Engineer: The site combines an exposed strand, a hydrophobic patch against a helix, and polar loops with both acidic and basic residues nearby. How does a nanobody cover the greasy part while satisfying the polar groups around it? The target is the fructose-specific IIB component of a PTS system from Bacillota.

Target sequence: MKILAVTSCPAGVAHTFMAAEAIEKAAKNAGVAIKVETQGALGIENRIGPDDIKGAAAVVLTNDIPIRERERFNSLKIFNVSSTAMIKSAPKIIEAIEEKI

Starting nanobody: QVQLVESGGGLVQPGGSLRLSCAASGFTFSDHDMNWYRQVPGQGLEWVTSIDFDGDTYYADSVKGRFTVSRDNPKSTVSLQMNSLKPEDTGVYYCMASPVTPSDEQHWGQGTQVTVSS

Modelled complex:
């Protein structure tokens, strides 16, 4: 199973990368393939492209601030979660997504 | 039915203060981060501040030291104390709830107008 994630934390760049690191680690520990894009002051990094979207079961978005280019994901199951929950509770988030797809 | 209702907006002179409130119903308030956004005339939606489910607070640089966000989980309310207001703080302020558990829904309020003008 493969999922996508986009992180954009209003608290700043460090929190954006902390959320990305946390969800990526939780997915790897659960045997879930993941690609994580970050959006912040440095721009969009690890951008999700059409080939990534075609192969994905779902995308999880932090939604404390609107992510840029959200319309790319209109064909996918979209899950919203707070960026701080992604930092603090990533394993539970991966588990919850697995149960819902 | 989920509801977020903002109140407390109004007209105030530069340097003044306002306290906004957002009353929540129809969902488990304690399982959400609460956020304040503003729509500034001629600009897009701007994040202002958040208070997470643990009570930790986060502020945009433009409001740090002037704004204080708080929450009252028993009353299902979030509040925004705005001090030392500036004309650039003018806008429609929206309350938004971000789920702690992955969800395919988001919850937005209807907004309350804040105008800072001489």
């Amino acid at each position: 199973m493969k999922i996508l994630a986009v992180t954009s934390c209003p608290a700043g760049v460090a929190h954006t990368f902390m959320a990305a690191e946390a969800i990526e680690k939780a997915a790897k520990n659960a045997g879930v393939a993941i690609k994580v894009e970050t959006q912040g002051a440095l721009g969009i990094e690890n951008r999700i492209g059409p080939d990534d979207i075609k192969g994905a079961a779902a995308v999880v978005l932090t939604n404390d601030i609107p992510i840029r280019e959200r319309e790319r994901f209109n064909s996918l199951k979209i899950f919203n979660v707070s960026s701080t929950a992604m930092i603090k509770s990533a394993p539970k988030i991966i588990e919850a997504i697995e149960e819902k797809i | 039915q989920v509801q977020l209702v903002e109140s407390g907006g109004g007209l105030v002179q530069p340097g003044g203060s306002l306290r906004l409130s957002c009353a929540a119903s129809g969902f488990t308030f304690s399982d959400h981060d609460m956020n304040w956004y503003r729509q500034v005339p001629g600009q897009g939606l701007e994040w202002v501040t958040s208070i997470d489910f643990d009570g930790d607070t986060y502020y945009a640089d433009s409001v740090k030291g002037r704004f204080t966000v708080s929450r009252d989980n028993p009353k299902s309310t979030v509040s925004l104390q705005m001090n030392s207001l500036k004309p650039e703080d003018t806008g429609v302020y929206y309350c938004m709830a971000s789920p702690v558990t992955p969800s395919d829904e988001q919850h937005w309020g209807q907004g309350t107008q804040v105008t800072v003008s001489s």

Analyst: All structures and binding outcomes here are computational estimates, and none has been measured. Numbering is sequential along each chain, without an antibody scheme. Initially the binder's CDR3 runs along the target's strand at Asn80, its CDR2 aspartates pair with target Lys88, and its framework meets the loops carrying target Pro10 and Asp64. Each step is compared with the incumbent, the best design so far.

Engineer: What does Pro99Asp do in CDR3?

Analyst: It is predicted to weaken binding greatly. The binder's Pro99 makes a backbone-to-backbone hydrogen bond with target Ser82, whereas the variant has no reliable pose. Aspartate can make that bond too, so the contacts leave the loss unexplained. The starting design stays.

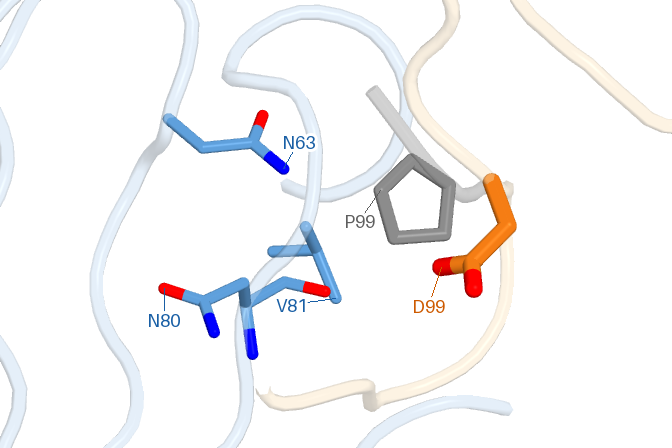
Pro99Asp near target Asn63, Asn80 and Val81, with the old side chain gray, the new one orange and target residues blue. The close-ups each come from a single predicted structure, whose polar contacts are dashed; a bond that most other predictions lack is treated as absent in the text.

Engineer: And Ser103Val, further along that loop?

Analyst: That is a large predicted loss, so serine stays. The binder's Ser103 hydrogen-bonds with target Asn80, including a backbone pairing, and the valine variant cannot be placed confidently. A branched side chain without a hydroxyl may fit poorly so near the strand.

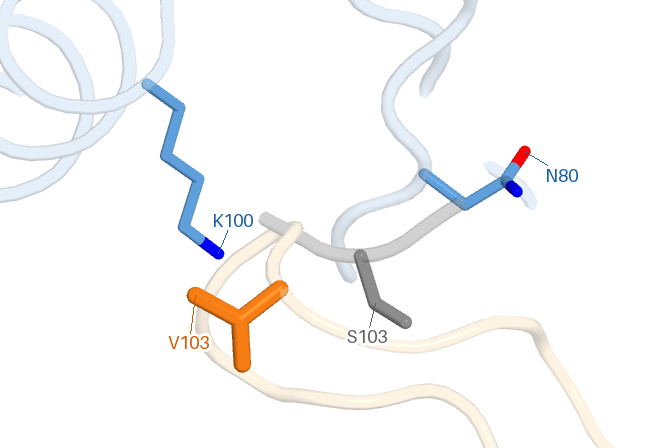
Ser103Val laid onto the earlier design's pose, beside target Asn80 and Lys100.

Engineer: How about Met96Ile, at the base of CDR3?

Analyst: Predicted binding is essentially unchanged, and the incumbent remains. Methionine only grazes target Asn63 and Asp64, and isoleucine makes no consistent contact. Apparently neither hydrocarbon-rich side chain offers this polar loop much.

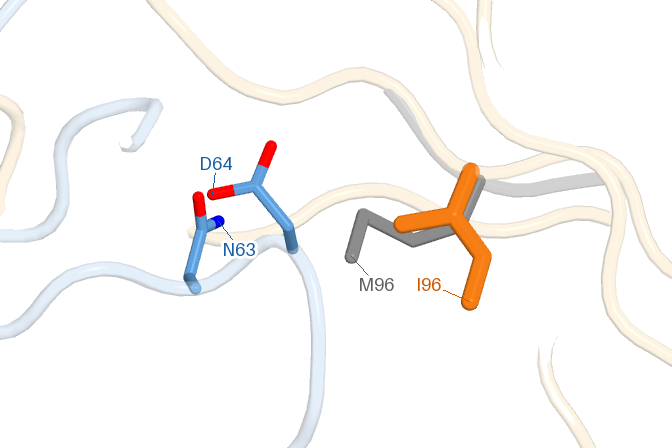
Met96Ile beside target Asn63 and Asp64.

Engineer: What if Pro102Lys and Ser103Leu go in together?

Analyst: The pair is predicted to destabilize the complex severely and is dropped. The binder's Pro102 rests on target Phe79, Ile93, Ala96 and Ile97, the hydrophobic patch, while Ser103 holds the neighboring strand. No dependable pose remains. Charge on the patch and bulk at the strand are both plausible causes.

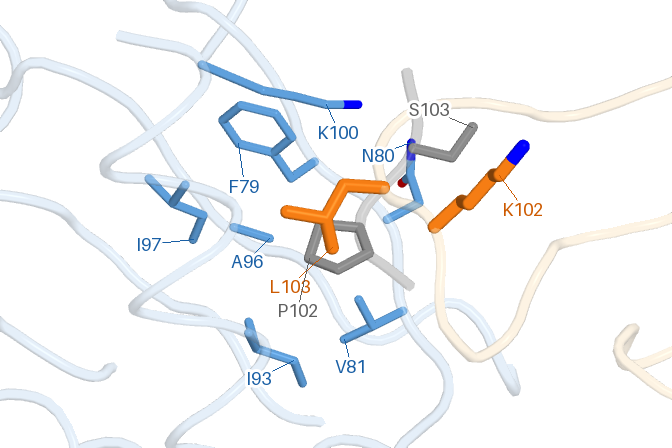
Pro102Lys and Ser103Leu with target Phe79, Asn80, Val81, Ile93, Ala96, Ile97 and Lys100.

Engineer: Does Asp54Glu matter in CDR2?

Analyst: It is about level by the score, so aspartate is retained. Both acids form a salt bridge with target Lys88, and glutamate also packs against it. That flexible lysine can probably accommodate either length.

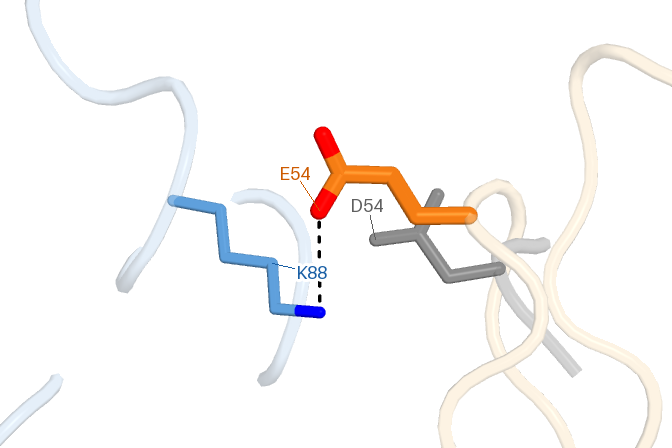
Asp54Glu beside target Lys88.

Engineer: What about the uncharged substitution Pro102Gln?

Analyst: It is expected to reduce affinity sharply and is rejected. Proline's fit against target Phe79 and the adjacent helix gives way to an uncertain pose. An amide likely finds few hydrogen-bond partners there, and the loop also loses proline's rigidity.

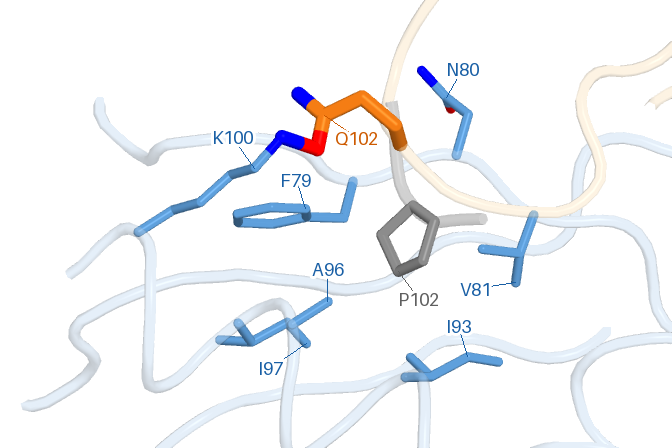
Pro102Gln among target Phe79, Asn80, Val81, Ile93, Ala96, Ile97 and Lys100.

Engineer: How does Val100Arg fare with Pro102Lys?

Analyst: The variant is far inferior by the score, and neither substitution is kept. The binder's Val100 lies against target Ala85, and Pro102 covers the patch. With long cations replacing both compact nonpolar residues, no convincing pose emerges. Arginine's own share cannot be separated out.

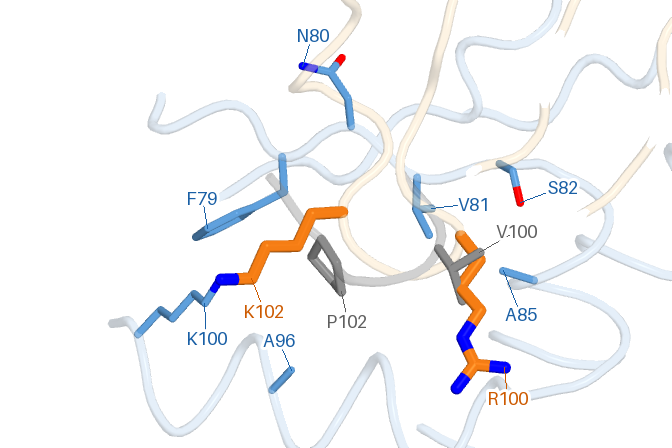
Val100Arg and Pro102Lys laid onto the earlier design's pose, near target Phe79, Asn80, Val81, Ser82, Ala85, Ala96 and Lys100.

Engineer: Threonine is closer to proline in size. What does Pro102Thr give?

Analyst: A large predicted loss, leaving proline in place. The packing on the target's patch yields to an unreliable pose. Similar size seems insufficient when the replacement brings a hydroxyl and lacks the ring.

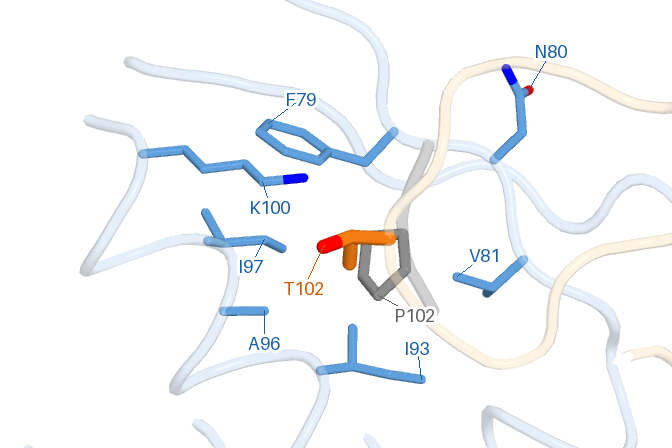
Pro102Thr facing target Phe79, Asn80, Val81, Ile93, Ala96, Ile97 and Lys100.

Engineer: In CDR2, what follows from Ser50Gly with Phe53Arg?

Analyst: They are predicted to weaken binding and are set aside. The binder's Ser50 has no stable target contact, but Phe53 packs against target Ala85 and Lys88. The variant's pose is uncertain. Arginine might repel that lysine, or glycine might loosen the binder's structure.

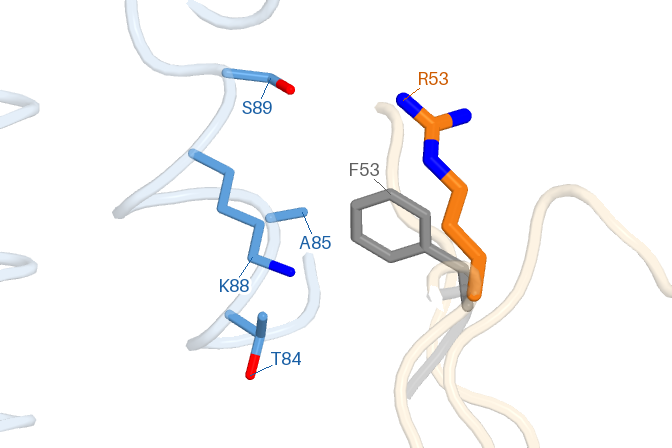
Phe53Arg near target Thr84, Ala85, Lys88 and Ser89.

Engineer: What happens with Met96His?

Analyst: This substitution is predicted to strengthen binding, and it enters the incumbent. Where methionine merely brushes the target's loop, histidine packs against its Asn63. A flat, polar ring plausibly suits that amide better than methionine or isoleucine does.

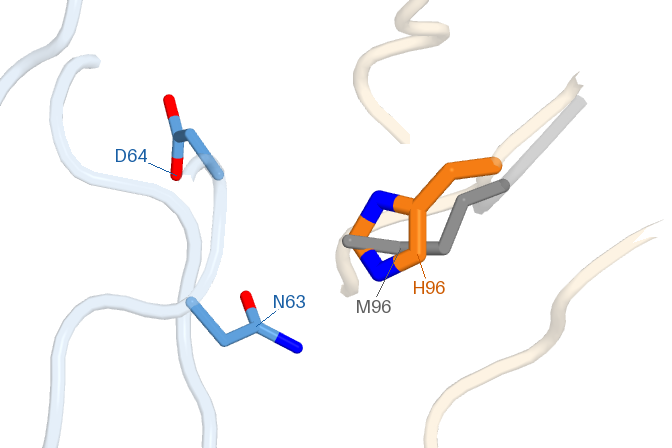
Met96His beside target Asn63 and Asp64.

Engineer: With His96 in place, how does Pro102Asp do?

Analyst: It is predicted to destabilize the complex greatly and is discarded. Proline's hydrophobic packing is replaced by no trustworthy pose. Burying a carboxylate against target Phe79 and Ile93 would probably cost its hydration with little in return.

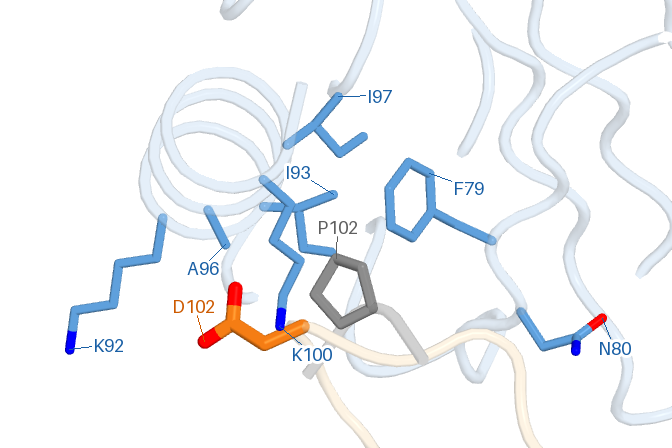
Pro102Asp laid onto the earlier design's pose, near target Phe79, Asn80, Lys92, Ile93, Ala96, Ile97 and Lys100.

Engineer: And the smaller Pro102Ser?

Analyst: Predicted affinity falls steeply, so proline stays. This variant also lacks a credible pose on the target's patch. Polar replacements of varied size and charge all fare badly, suggesting that proline's nonpolar surface, its backbone constraint, or both are needed.

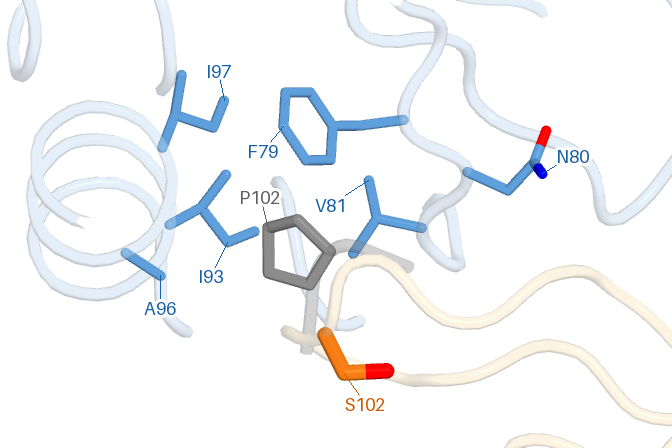
Pro102Ser laid onto the earlier design's pose, facing target Phe79, Asn80, Val81, Ile93, Ala96 and Ile97.

Engineer: What does one extra methylene do in Asp104Glu?

Analyst: It brings a large predicted gain and is carried forward. The binder's Asp104 pairs with target Lys77 in the starting model, but in the incumbent it only skims target Ile78 and Asn80. Glutamate packs against target Lys77 and Phe79, so reach may be what helps.

Other contacts shift too. The binder's Asp33 and Asn35 now pack on target Asp64, and its Trp47 gains target Ile65 while losing Ala11. Binder Asp33 loses its hydrogen bond to target Thr84, and binder Asp52 its salt bridge to target Lys88. The gain may therefore reflect a broader resettling.

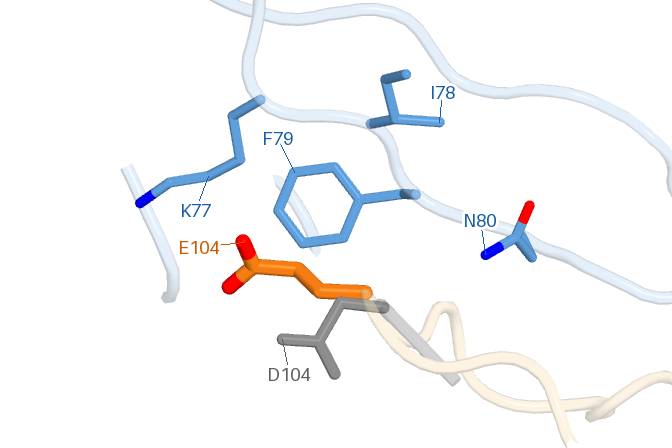
Asp104Glu beside target Lys77, Ile78, Phe79 and Asn80.

Engineer: What about removing a hydroxyl with Ser98Ala?

Analyst: That is expected to reduce affinity, and serine is kept. The binder's Ser98 hydrogen-bonds with target Asn63 and Asp64, including their backbone, and packs on target Ser82. Alanine only rests against that asparagine, so the hydroxyl likely helps secure the polar loop.

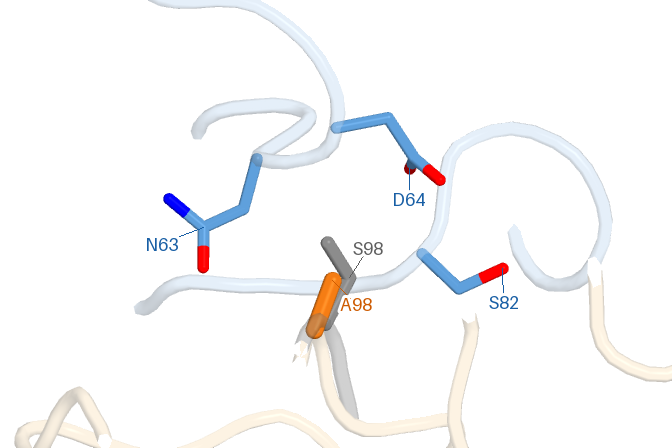
Ser98Ala among target Asn63, Asp64 and Ser82.

Engineer: How does Pro99Asp behave alongside Gln106Glu?

Analyst: Together they are predicted to stabilize the complex, and both join the incumbent. The binder's Glu106 preserves glutamine's hydrogen bond to target Asn63 and packing on Asn80, and adds a salt bridge to target Arg70. Binder Asp99 keeps the backbone bond to target Ser82 but gives up proline's packing on target Asn80 and Val81. Binder Ser50 also loses contact with target Pro10.

The salt bridge is an attractive explanation, but neither substitution is isolated in this background. Since Pro99Asp alone is a large predicted loss in the starting design, its effect appears to depend on context.

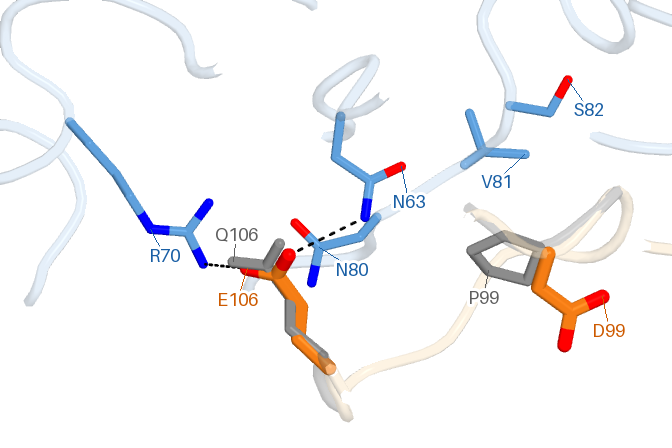
Pro99Asp and Gln106Glu with target Asn63, Arg70, Asn80, Val81 and Ser82.

Engineer: What comes of Asp33Ser in CDR1 with Glu106Leu?

Analyst: A large predicted loss, so both acids stay. Serine relieves the like-charge approach of the binder's Asp33 to target Asp64, but it loses the packing there and the hydrogen bond to target Ser82. Leucine still touches target Asn80 but cannot form the bonds to target Asn63 and Arg70. Together these losses seem to outweigh any relief.

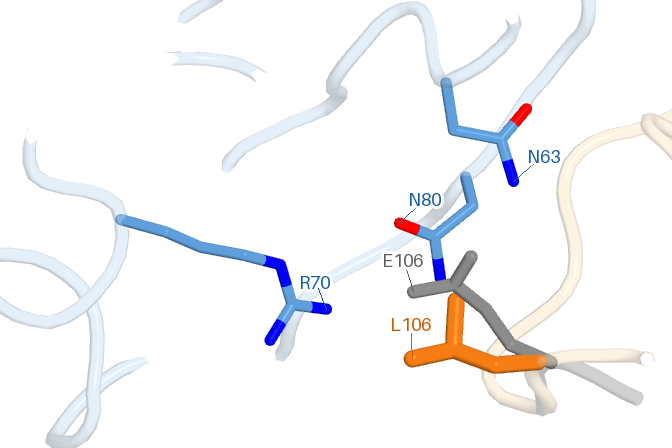
Glu106Leu near target Asn63, Arg70 and Asn80.

Engineer: And Phe53Pro combined with Glu105Asp?

Analyst: That design is far inferior by the score and is not adopted. The binder's Phe53 now lies on target Thr84 and Ala85, whereas proline makes no lasting contact. Either acid at binder position 105 scarcely reaches target Asn80.

Nearby, binder Asp52 loses its hold on target Thr84, and binder Asp33 switches its hydrogen bond from target Ser82 to Thr84. Binder Ser50 regains target Pro10, and binder Asp99 adds a backbone hydrogen bond to target Ser82. Disruption of CDR2 is a reasonable inference, though Glu105Asp could contribute.

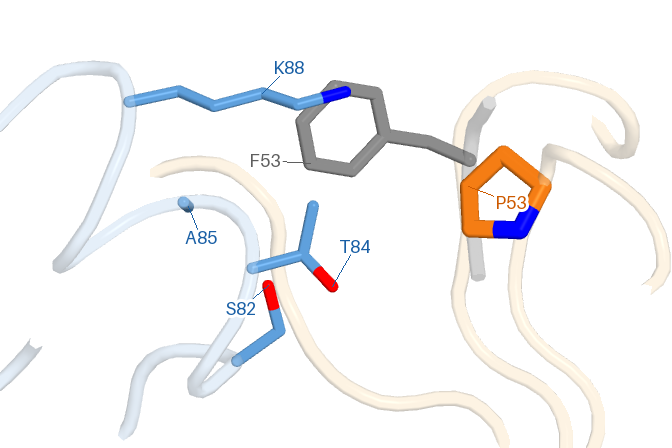
Phe53Pro near target Ser82, Thr84, Ala85 and Lys88.

Engineer: What do Tyr58Arg and Glu106Arg do together?

Analyst: They are predicted to weaken binding drastically, and the incumbent stands. The binder's Tyr58 packs on target Pro10 and Ala11, while Glu106 engages target Asn63, Arg70 and Asn80. The variant has no well-defined pose. Lost aromatic packing and a positive charge facing target Arg70 could each be responsible.

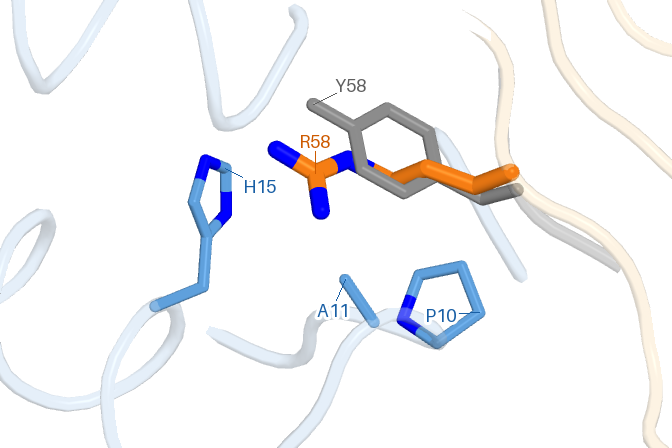
Tyr58Arg near target Pro10, Ala11 and His15.

Engineer: Which design comes out best overall?

Analyst: The one carrying Met96His, Pro99Asp, Asp104Glu and Gln106Glu, all in CDR3. Its modelled interface is confident, and it is far superior to the start by the score.

Final nanobody: QVQLVESGGGLVQPGGSLRLSCAASGFTFSDHDMNWYRQVPGQGLEWVTSIDFDGDTYYADSVKGRFTVSRDNPKSTVSLQMNSLKPEDTGVYYCHASDVTPSEEEHWGQGTQVTVSS

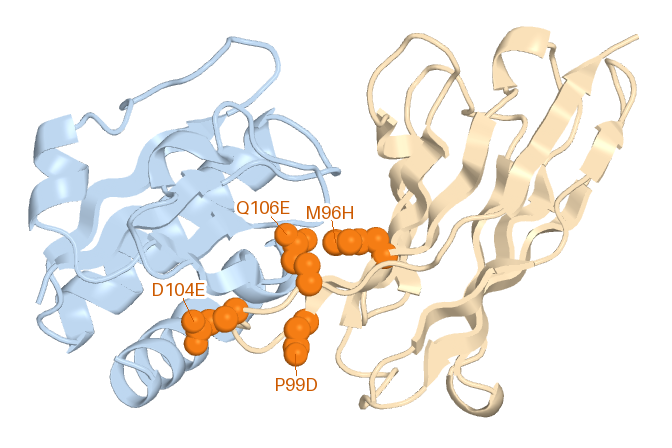
The whole final complex, with the target pale blue, the binder pale orange and the side chains that differ from the start as orange spheres.

Engineer: So what does this target want from a binder?

Analyst: The predictions favor a CDR3 that follows the target's strand, with backbone bonds from binder positions 99 and 103 to target Ser82 and Asn80. Binder Pro102 covers the hydrophobic patch, with a small serine beside it at 103. For the target's loop at Asn63 and Asp64, they favor a polar ring at binder position 96 and a hydroxyl at 98. Glutamate at 104 reaches target Lys77 and Phe79, and glutamate at 106 faces target Arg70, although the latter is supported only by paired substitutions.

Outside CDR3, the favored design has aspartate at binder position 33, either acid at 54 for target Lys88, and aromatic packing at 53 and 58, though 33, 53 and 58 are never varied alone. The predictions argue against polar or charged replacements for Pro102, branched hydrophobic residues at 103, loss of the hydroxyl at 98 and, more tentatively, positive charge facing the target's Arg70 or Lys88.